Biochemist: A phenylalanine on one of the target's strands meets both a helix and a strand of this minibinder. The target is a DUF2794 domain-containing protein from Rhodobacter capsulatus.

Target sequence: MTLQPPTPFPGPAPAPAQVTFDRRELGAILAVYGRMVAMAEARDYALSFGREAAVFAILRRTMESPLYRLEKRPALRNRQGIYALIGAEGQVLKRGHELAPLLRVIERKLIRAVE

Starting binder: PPPEEEEELEAFVQEIIDEAEDELEERREEADEDPRPRIIIFIEGPNGRIYAYTRRGKKLVPVSSPADAFRVIVREQ

The two are predicted to dock like this:
């Protein structure tokens, strides 16, 4: 397999050219996503490593608009926070400095959807 | 850019996929469904171009229309 962009992607030491989720962030997101898959509310996912933002998109089906996008933008650290949760219609559902409150929004909607 | 950097990126992406699959496999063993989600990875290169890859078996392969996939999945405009 070949990744076409020859970008300097860091090992542990240098700052990355792209924004990424760390292991703690990814584990938390995947736990919620996995619960959605187990409840048949999601099937697929996408990850985006951009120069200004990382995105985890939760999909019902590939090539359709996502149910949710979780966005990490470090440049907003001193503003409304580096994390944003974006809904299926592109609306910002919640923004903040910590990931867990955004994931709780997804979890609350998940409970309502299956009840 | 040096080949070592490409190998590091590929290894990083593979680690993410492996962790995701481990997490999901524990939940899927009870569901009796296809155990593997479709995964698309987008990477923005230094020139601003978007590259996209999907999983096929144990390999990541390029997606045929990266910019279109990116607009639909990552940015809704």
């Amino acid at each position: 397999m070949t990744l076409q962009p020859p970008t300097p992607f860091p090992g542990p030491a240098p700052a990355p050219a792209q924004v990424t989720f760390d292991r703690r962030e990814l584990g938390a997101i995947l736990a919620v996503y996995g619960r959605m898959v187990a409840m048949a509310e999601a099937r697929d996912y996408a990850l985006s490593f951009g120069r200004e933002a990382a995105v985890f998109a939760i999909l019902r089906r590939t090539m359709e608009s996502p149910l949710y996008r979780l966005e990490k933008r470090p440049a907003l650290r001193n503003r409304q926070g580096i994390y944003a949760l974006i809904g299926a219609e592109g609306q910002v559902l919640k923004r903040g400095h910590e990931l867990a409150p955004l994931l709780r929004v997804i979890e609350r909607k998940l409970i309502r959807a299956v009840e | 850019p040096p080949p070592e950097e490409e190998e590091e990126l590929e290894a990083f992406v593979q680690e993410i996929i492996d962790e995701a699959e481990d997490e999901l496999e524990e939940r899927r063993e009870e569901a009796d469904e296809d155990p593997r989600p479709r995964i698309i990875i987008f990477i923005e290169g230094p020139n601003g171009r978007i590259y996209a890859y999907t999983r096929r078996g144990k390999k990541l392969v390029p997606v045929s229309s990266p910019a279109d996939a990116f607009r639909v999945i990552v940015r809704e405009q």

Structural biologist: That is target Phe49. The binder's first strand pairs with its strand, the first helix lies across neighbouring target residues, and the second helix reaches target Met63. All structures and outcomes here come from computational predictions assessed at the interface, not from measurements.

Biochemist: What does mutating binder Glu76 to Tyr do?

Structural biologist: It underperforms badly in silico. This tail glutamate grazes target Arg69 and Gly90, while tyrosine finds no lasting partner. The binder shifts and loses backbone hydrogen bonds to target Tyr45 and Arg69.

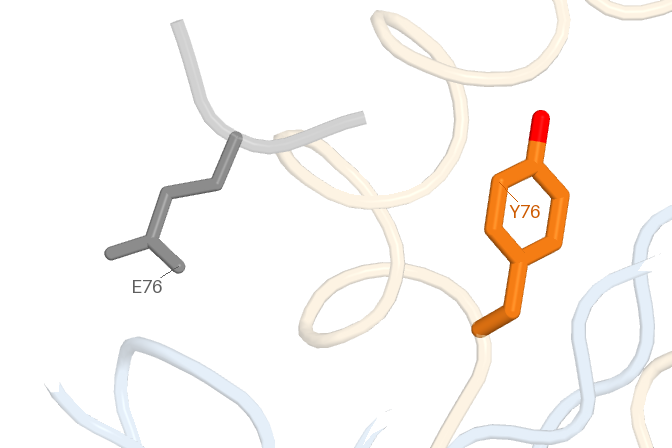
Glu76 to Tyr, with the old binder overlaid on the new pose, old side chain gray and new orange; target residues, elsewhere blue, are too distant to appear. The close-ups each come from a single predicted structure, whose polar contacts are dashed; the text follows the consensus of the predictions, so the two can differ.

Biochemist: And its neighbour, Arg75 to Tyr?

Structural biologist: That also falls far below the incumbent, still the starting design. A faint contact with target Arg69 disappears and the binder moves, gaining a hydrogen bond to target Arg51 but losing binder Ile40's pairing with target Tyr45.

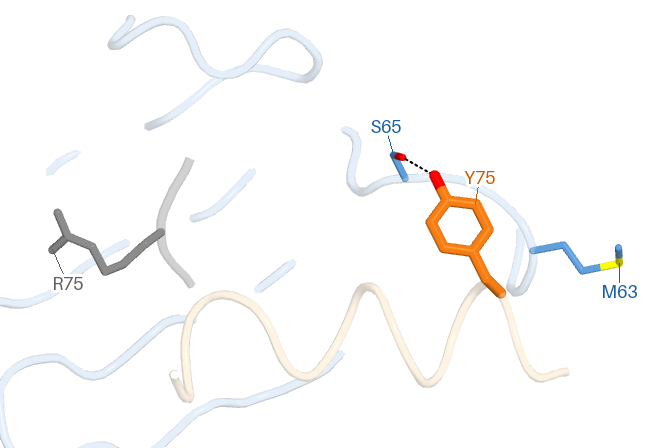
Arg75 to Tyr near target Met63 and Ser65, with the old binder overlaid on the new pose.

Biochemist: How about Glu44 to Lys, Ala69 to Val and Val72 to Thr?

Structural biologist: The mutant underperforms. On the first strand, lysine keeps the bonds to target Gln18 and Phe49 but loses target Arg51, plausibly through charge repulsion. Both second-helix replacements still touch target Met63, though threonine gives up target Glu64.

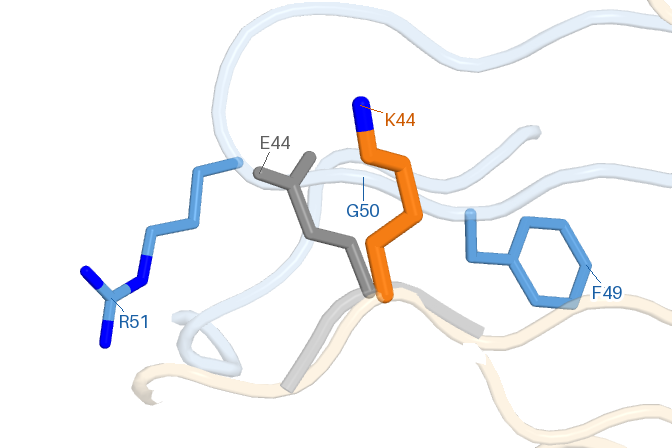
Glu44 to Lys beside target Phe49, Gly50 and Arg51.

Biochemist: Val74 to Leu alone?

Structural biologist: It comes out about level, so the incumbent stays. Just past the second helix, leucine keeps target Ser48 but loses target Val55 and the bond to Arg69. New packing against target Phe49 and Leu59 in the shifted pose may compensate.

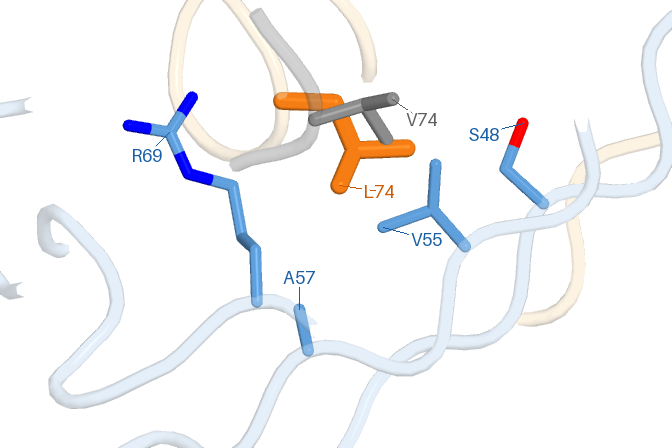
Val74 to Leu among target Ser48, Val55, Ala57 and Arg69.

Biochemist: What of Pro37 to Tyr, Val72 to Trp and Val74 to Asp?

Structural biologist: They underperform severely in silico, and the binder cannot be placed reliably. Aspartate would put charge where valine meets target Val55, and tryptophan might crowd target Met63, but both are guesses.

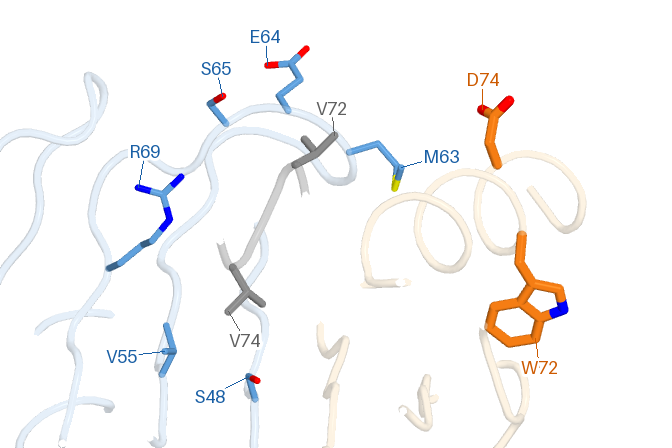
Val72 to Trp and Val74 to Asp, overlaid on the earlier pose near target Val55, Met63 and Glu64.

Biochemist: Arg38 to Phe, Phe70 to Ile and Ile73 to Thr?

Structural biologist: Again the mutant underperforms heavily, with no dependable arrangement. In the incumbent, loop residue Arg38 bonds to target Asp44 and Tyr45, Phe70 brushes target Ser48, and Ile73 rests on target Met63. I cannot separate their effects.

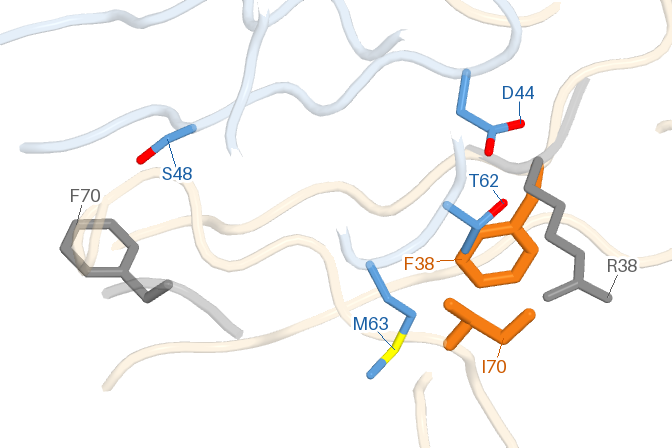
Arg38 to Phe and Phe70 to Ile with target Asp44, Ser48, Thr62 and Met63.

Biochemist: Take Glu19 to Ile, Ile40 to Gln and Val74 to Gln.

Structural biologist: That combination underperforms. Ile19 gains packing on target Arg23 and Leu26, but the binder shifts, Gln40 loses its pairing with target Tyr45, and Gln74 leaves target Ser48 and Val55. Polar glutamine may suit these spots poorly.

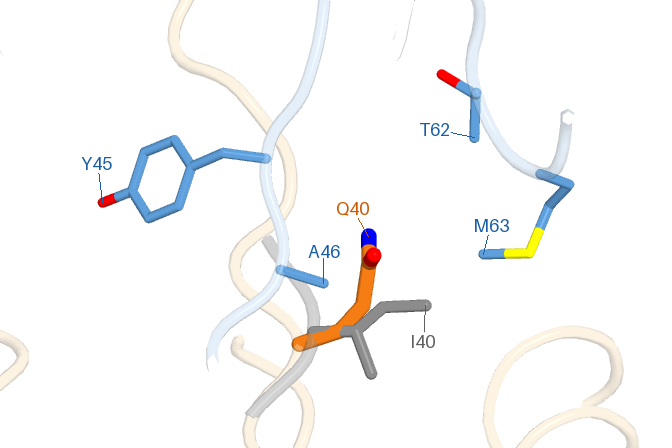
Ile40 to Gln near target Tyr45, Ala46, Thr62 and Met63.

Biochemist: And Ala20 to Val, Glu44 to Tyr and Lys59 to Met?

Structural biologist: They underperform by a wide margin, leaving the placement uncertain. Valine might crowd alanine's spot against target Leu30 and Tyr45, and tyrosine removes a negative charge beside target Arg51. Binder Lys59 has no stable contact to lose.

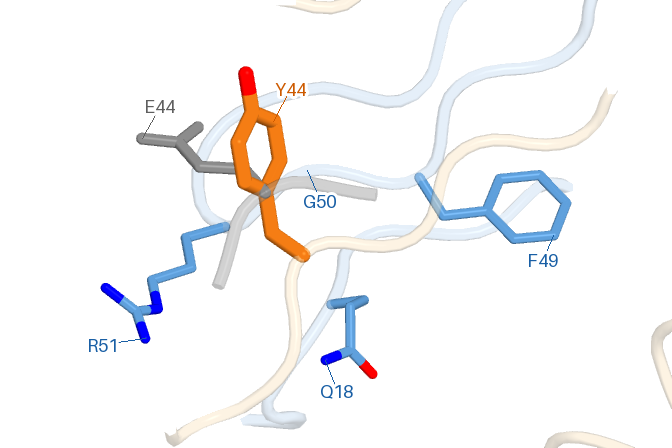
Glu44 to Tyr with target Gln18, Phe49, Gly50 and Arg51.

Biochemist: What happens with Glu10 to Ile?

Structural biologist: It outperforms in silico and becomes the incumbent. Neither side chain at this first-helix position holds the target, so the effect looks indirect. The binder resettles, with its Leu9 now against target Gln18, Thr20 and Phe49, while its Phe12 and Ile16 leave that phenylalanine.

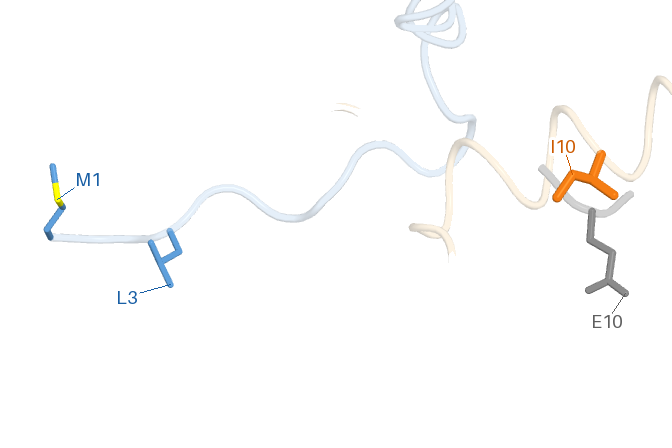
Glu10 to Ile with target Met1 and Leu3.

Biochemist: On that background, Val13 to Phe, Arg28 to Met and Glu44 to Lys?

Structural biologist: This mutant greatly underperforms. Phe13 adds contact with target Leu26, but methionine cannot replace arginine's hydrogen bond to target Tyr33. Lys44 loses target Gly50 and Arg51, again consistent with repulsion.

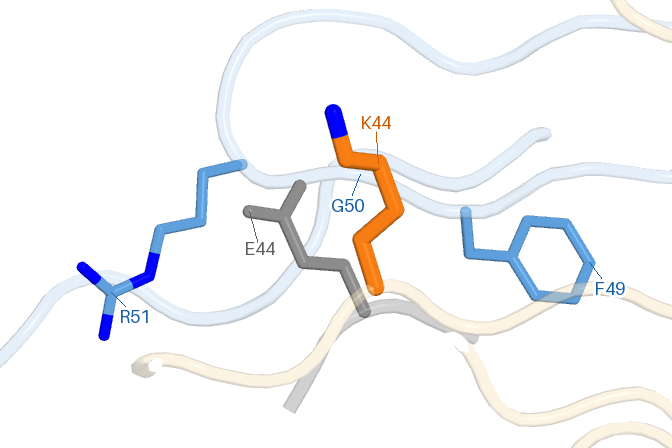
Glu44 to Lys alongside target Phe49, Gly50 and Arg51.

Biochemist: Leu9 to Val, Leu24 to Phe and Glu33 to Lys?

Structural biologist: Together they underperform. The shorter valine loses target Thr20 and Phe49, and Phe24 only skims target Tyr33, where leucine sits snugly. Loop residue 33 gives up a marginal contact with target Ala40. Shape seems to matter along this helix.

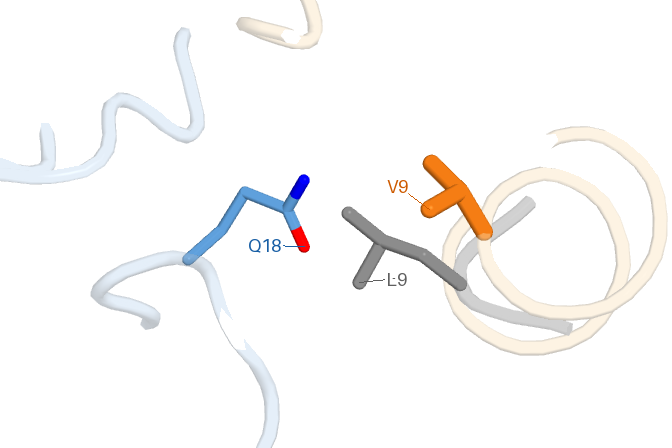
Leu9 to Val near target Gln18, with the old binder overlaid on the new pose.

Biochemist: How do Glu15 to Tyr, Gly45 to His and Val72 to Asn fare?

Structural biologist: In silico, they underperform. Tyrosine forfeits the salt bridge to target Arg23, and polar asparagine comes away from target Met63 and Glu64. Histidine, like glycine, hardly engages the target.

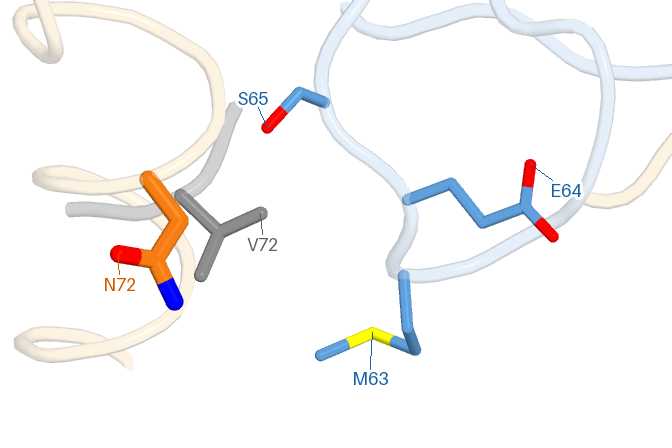
Val72 to Asn beside target Met63, Glu64 and Ser65.

Biochemist: Leu9 to Ala, Ile39 to Val and Ile41 to Lys?

Structural biologist: The mutant underperforms drastically, and no trustworthy complex emerges. Alanine probably cannot reach target Phe49 as leucine does, and lysine would bring charge to where Ile41 meets the hydrophobic target Leu47 and Phe49.

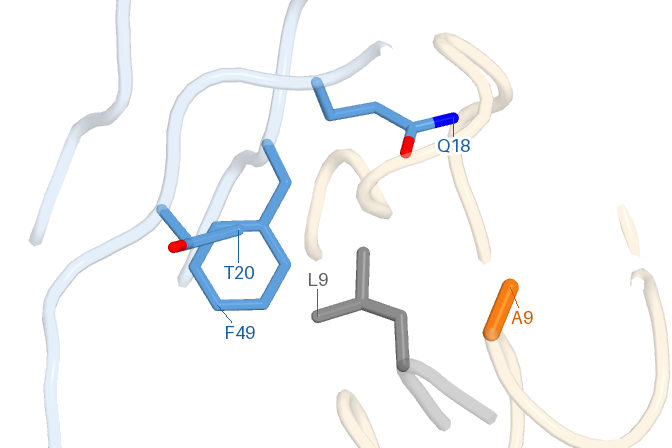
Leu9 to Ala, overlaid on the earlier pose near target Gln18, Thr20 and Phe49.

Biochemist: What about just Val74 to Thr?

Structural biologist: It underperforms. Threonine keeps target Val55 but loses Ser48, and binder Val72 slips off target Met63 and Glu64. Since a hydroxyl replaces a methyl at similar size, and leucine is tolerated, I infer a preference for nonpolar side chains.

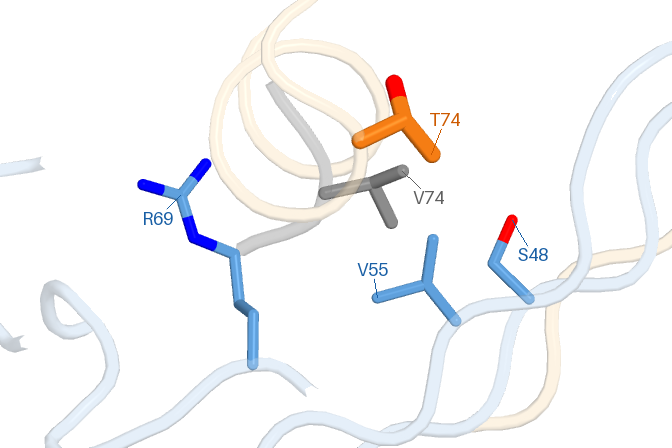
Val74 to Thr with target Ser48, Val55 and Arg69.

Biochemist: Ile16 to Val, Glu19 to Ser and Ile40 to Ala?

Structural biologist: These underperform too. Val16 keeps target Leu26 but no longer reaches Arg23, and serine loses the salt bridge that the incumbent's Glu19 makes with that arginine. Ala40 retains the strand pairing, which uses only backbone atoms.

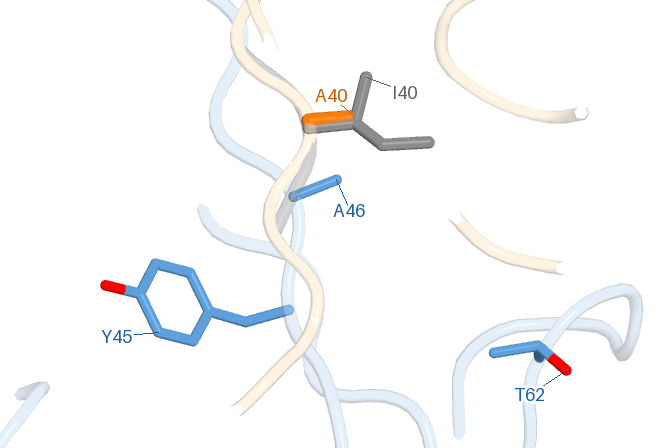
Ile40 to Ala near target Tyr45, Ala46 and Thr62.

Biochemist: And Leu9 to Met, Phe42 to Met and Glu76 to Gln?

Structural biologist: They underperform sharply in silico. Met9 loses target Gln18, Met42 keeps the pairing and target Ser48, and Gln76 stays peripheral. Binder Ile41 also leaves target Phe49, but such modest changes hardly explain so large a drop.

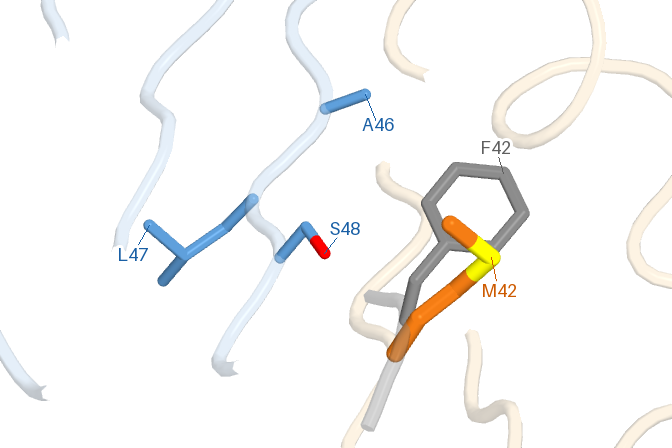
Phe42 to Met beside target Ala46, Leu47 and Ser48.

Biochemist: Pro37 to Ala, Arg38 to Lys and Val72 to Phe?

Structural biologist: This mutant outperforms the incumbent and replaces it. Lys38 adds packing on target Asp44 and restores backbone pairing with Tyr45. Ala37 remains peripheral, and Phe72 covers target Met63 and Glu64 as valine does. Removing proline may free the loop to pair, though no mutation is isolated.

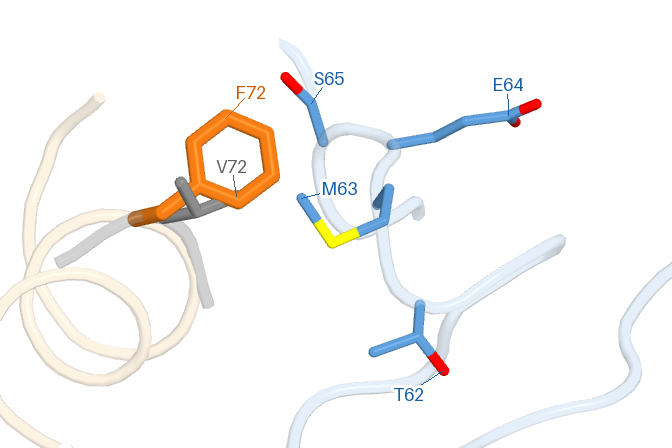
Val72 to Phe with target Thr62, Met63, Glu64 and Ser65.

Biochemist: From there, Arg27 to Ala, Phe42 to Tyr and Ile73 to Pro?

Structural biologist: The result underperforms. Alanine loses arginine's hydrogen bond to the target's Gly34 backbone and its packing on Ala38. Tyr42 preserves the strand contacts. Proline may distort the second helix, since binder Phe72 leaves target Met63 and Glu64.

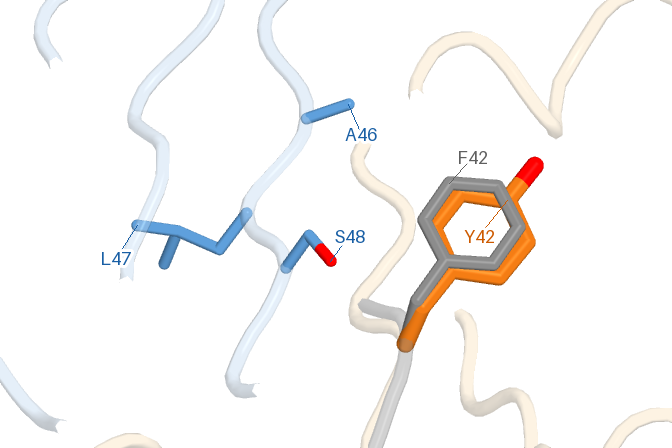
Phe42 to Tyr near target Ala46, Leu47 and Ser48.

Biochemist: What about Ile39 to Val, Phe42 to Val and Ile73 to Val?

Structural biologist: They outperform in silico and are kept. Val39 and Val42 preserve their predecessors' contacts, and valine generally suits strands. Where Ile73 only brushes the surface, Val73 nestles against target Ala46, Ser48 and Val55, with a backbone bond to Arg69. Smaller side chains may allow a closer fit, but the credit belongs to the set.

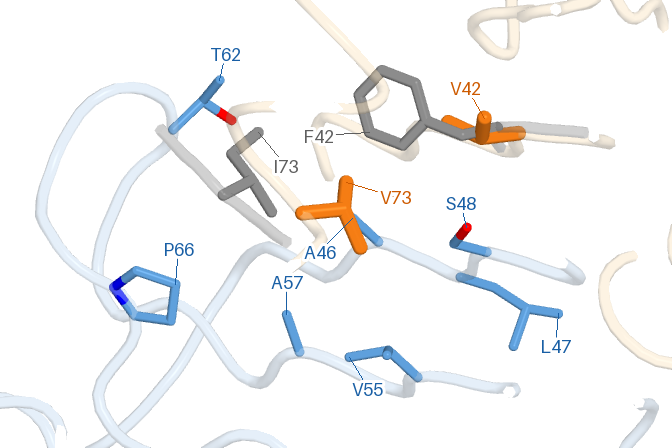
Ile73 to Val and Phe42 to Val among target Ala46, Leu47, Ser48 and Val55.

Biochemist: Which design is best overall?

Structural biologist: That one, which far outperforms the start in silico and has a confidently predicted interface. It carries Glu10 to Ile, Pro37 to Ala, Arg38 to Lys, Ile39 to Val, Phe42 to Val, Val72 to Phe and Ile73 to Val.

Its sequence: PPPEEEEELIAFVQEIIDEAEDELEERREEADEDPRAKVIIVIEGPNGRIYAYTRRGKKLVPVSSPADAFRFVVREQ

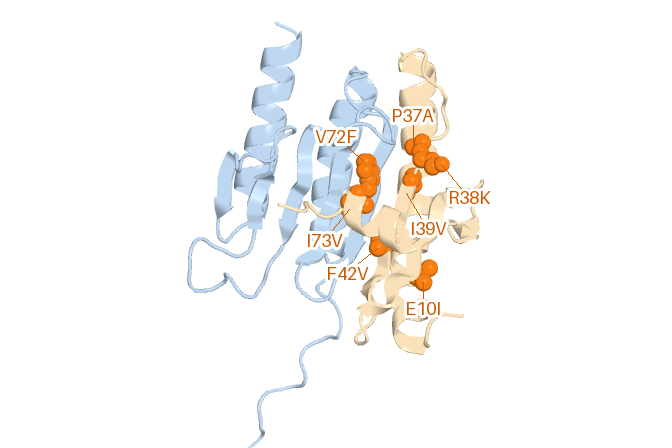
The final complex, target pale blue and binder pale orange, with side chains changed from the start as orange spheres.

Biochemist: So what does this target want from a binder?

Structural biologist: The predictions favor a strand whose positions 38, 40, 42 and 44 pair with the backbone of target Tyr45, Leu47 and Phe49, with valine or isoleucine through its middle and glutamate at 44 facing target Arg51.

On the binder's first helix, they favor hydrophobic Leu9, Phe12, Val13 and Ile16 over the patch around target Leu26 and Phe49, and Leu24 against target Tyr33. Polar contacts complete that face: Glu15 with target Arg23, Glu21 with target Tyr45, and Arg27 and Arg28 with target Gly34 and Tyr33. Near the binder's end, they favor Phe72 on target Leu59 and compact nonpolar residues at 73 and 74 against target Val55.

They disfavor tyrosine at binder positions 75 or 76 and a polar residue at 74. From combined mutants, and so less certainly, they also argue against shortening Leu9, putting lysine at 41 or 44, making 72 polar, or removing the acidic partners of target Arg23.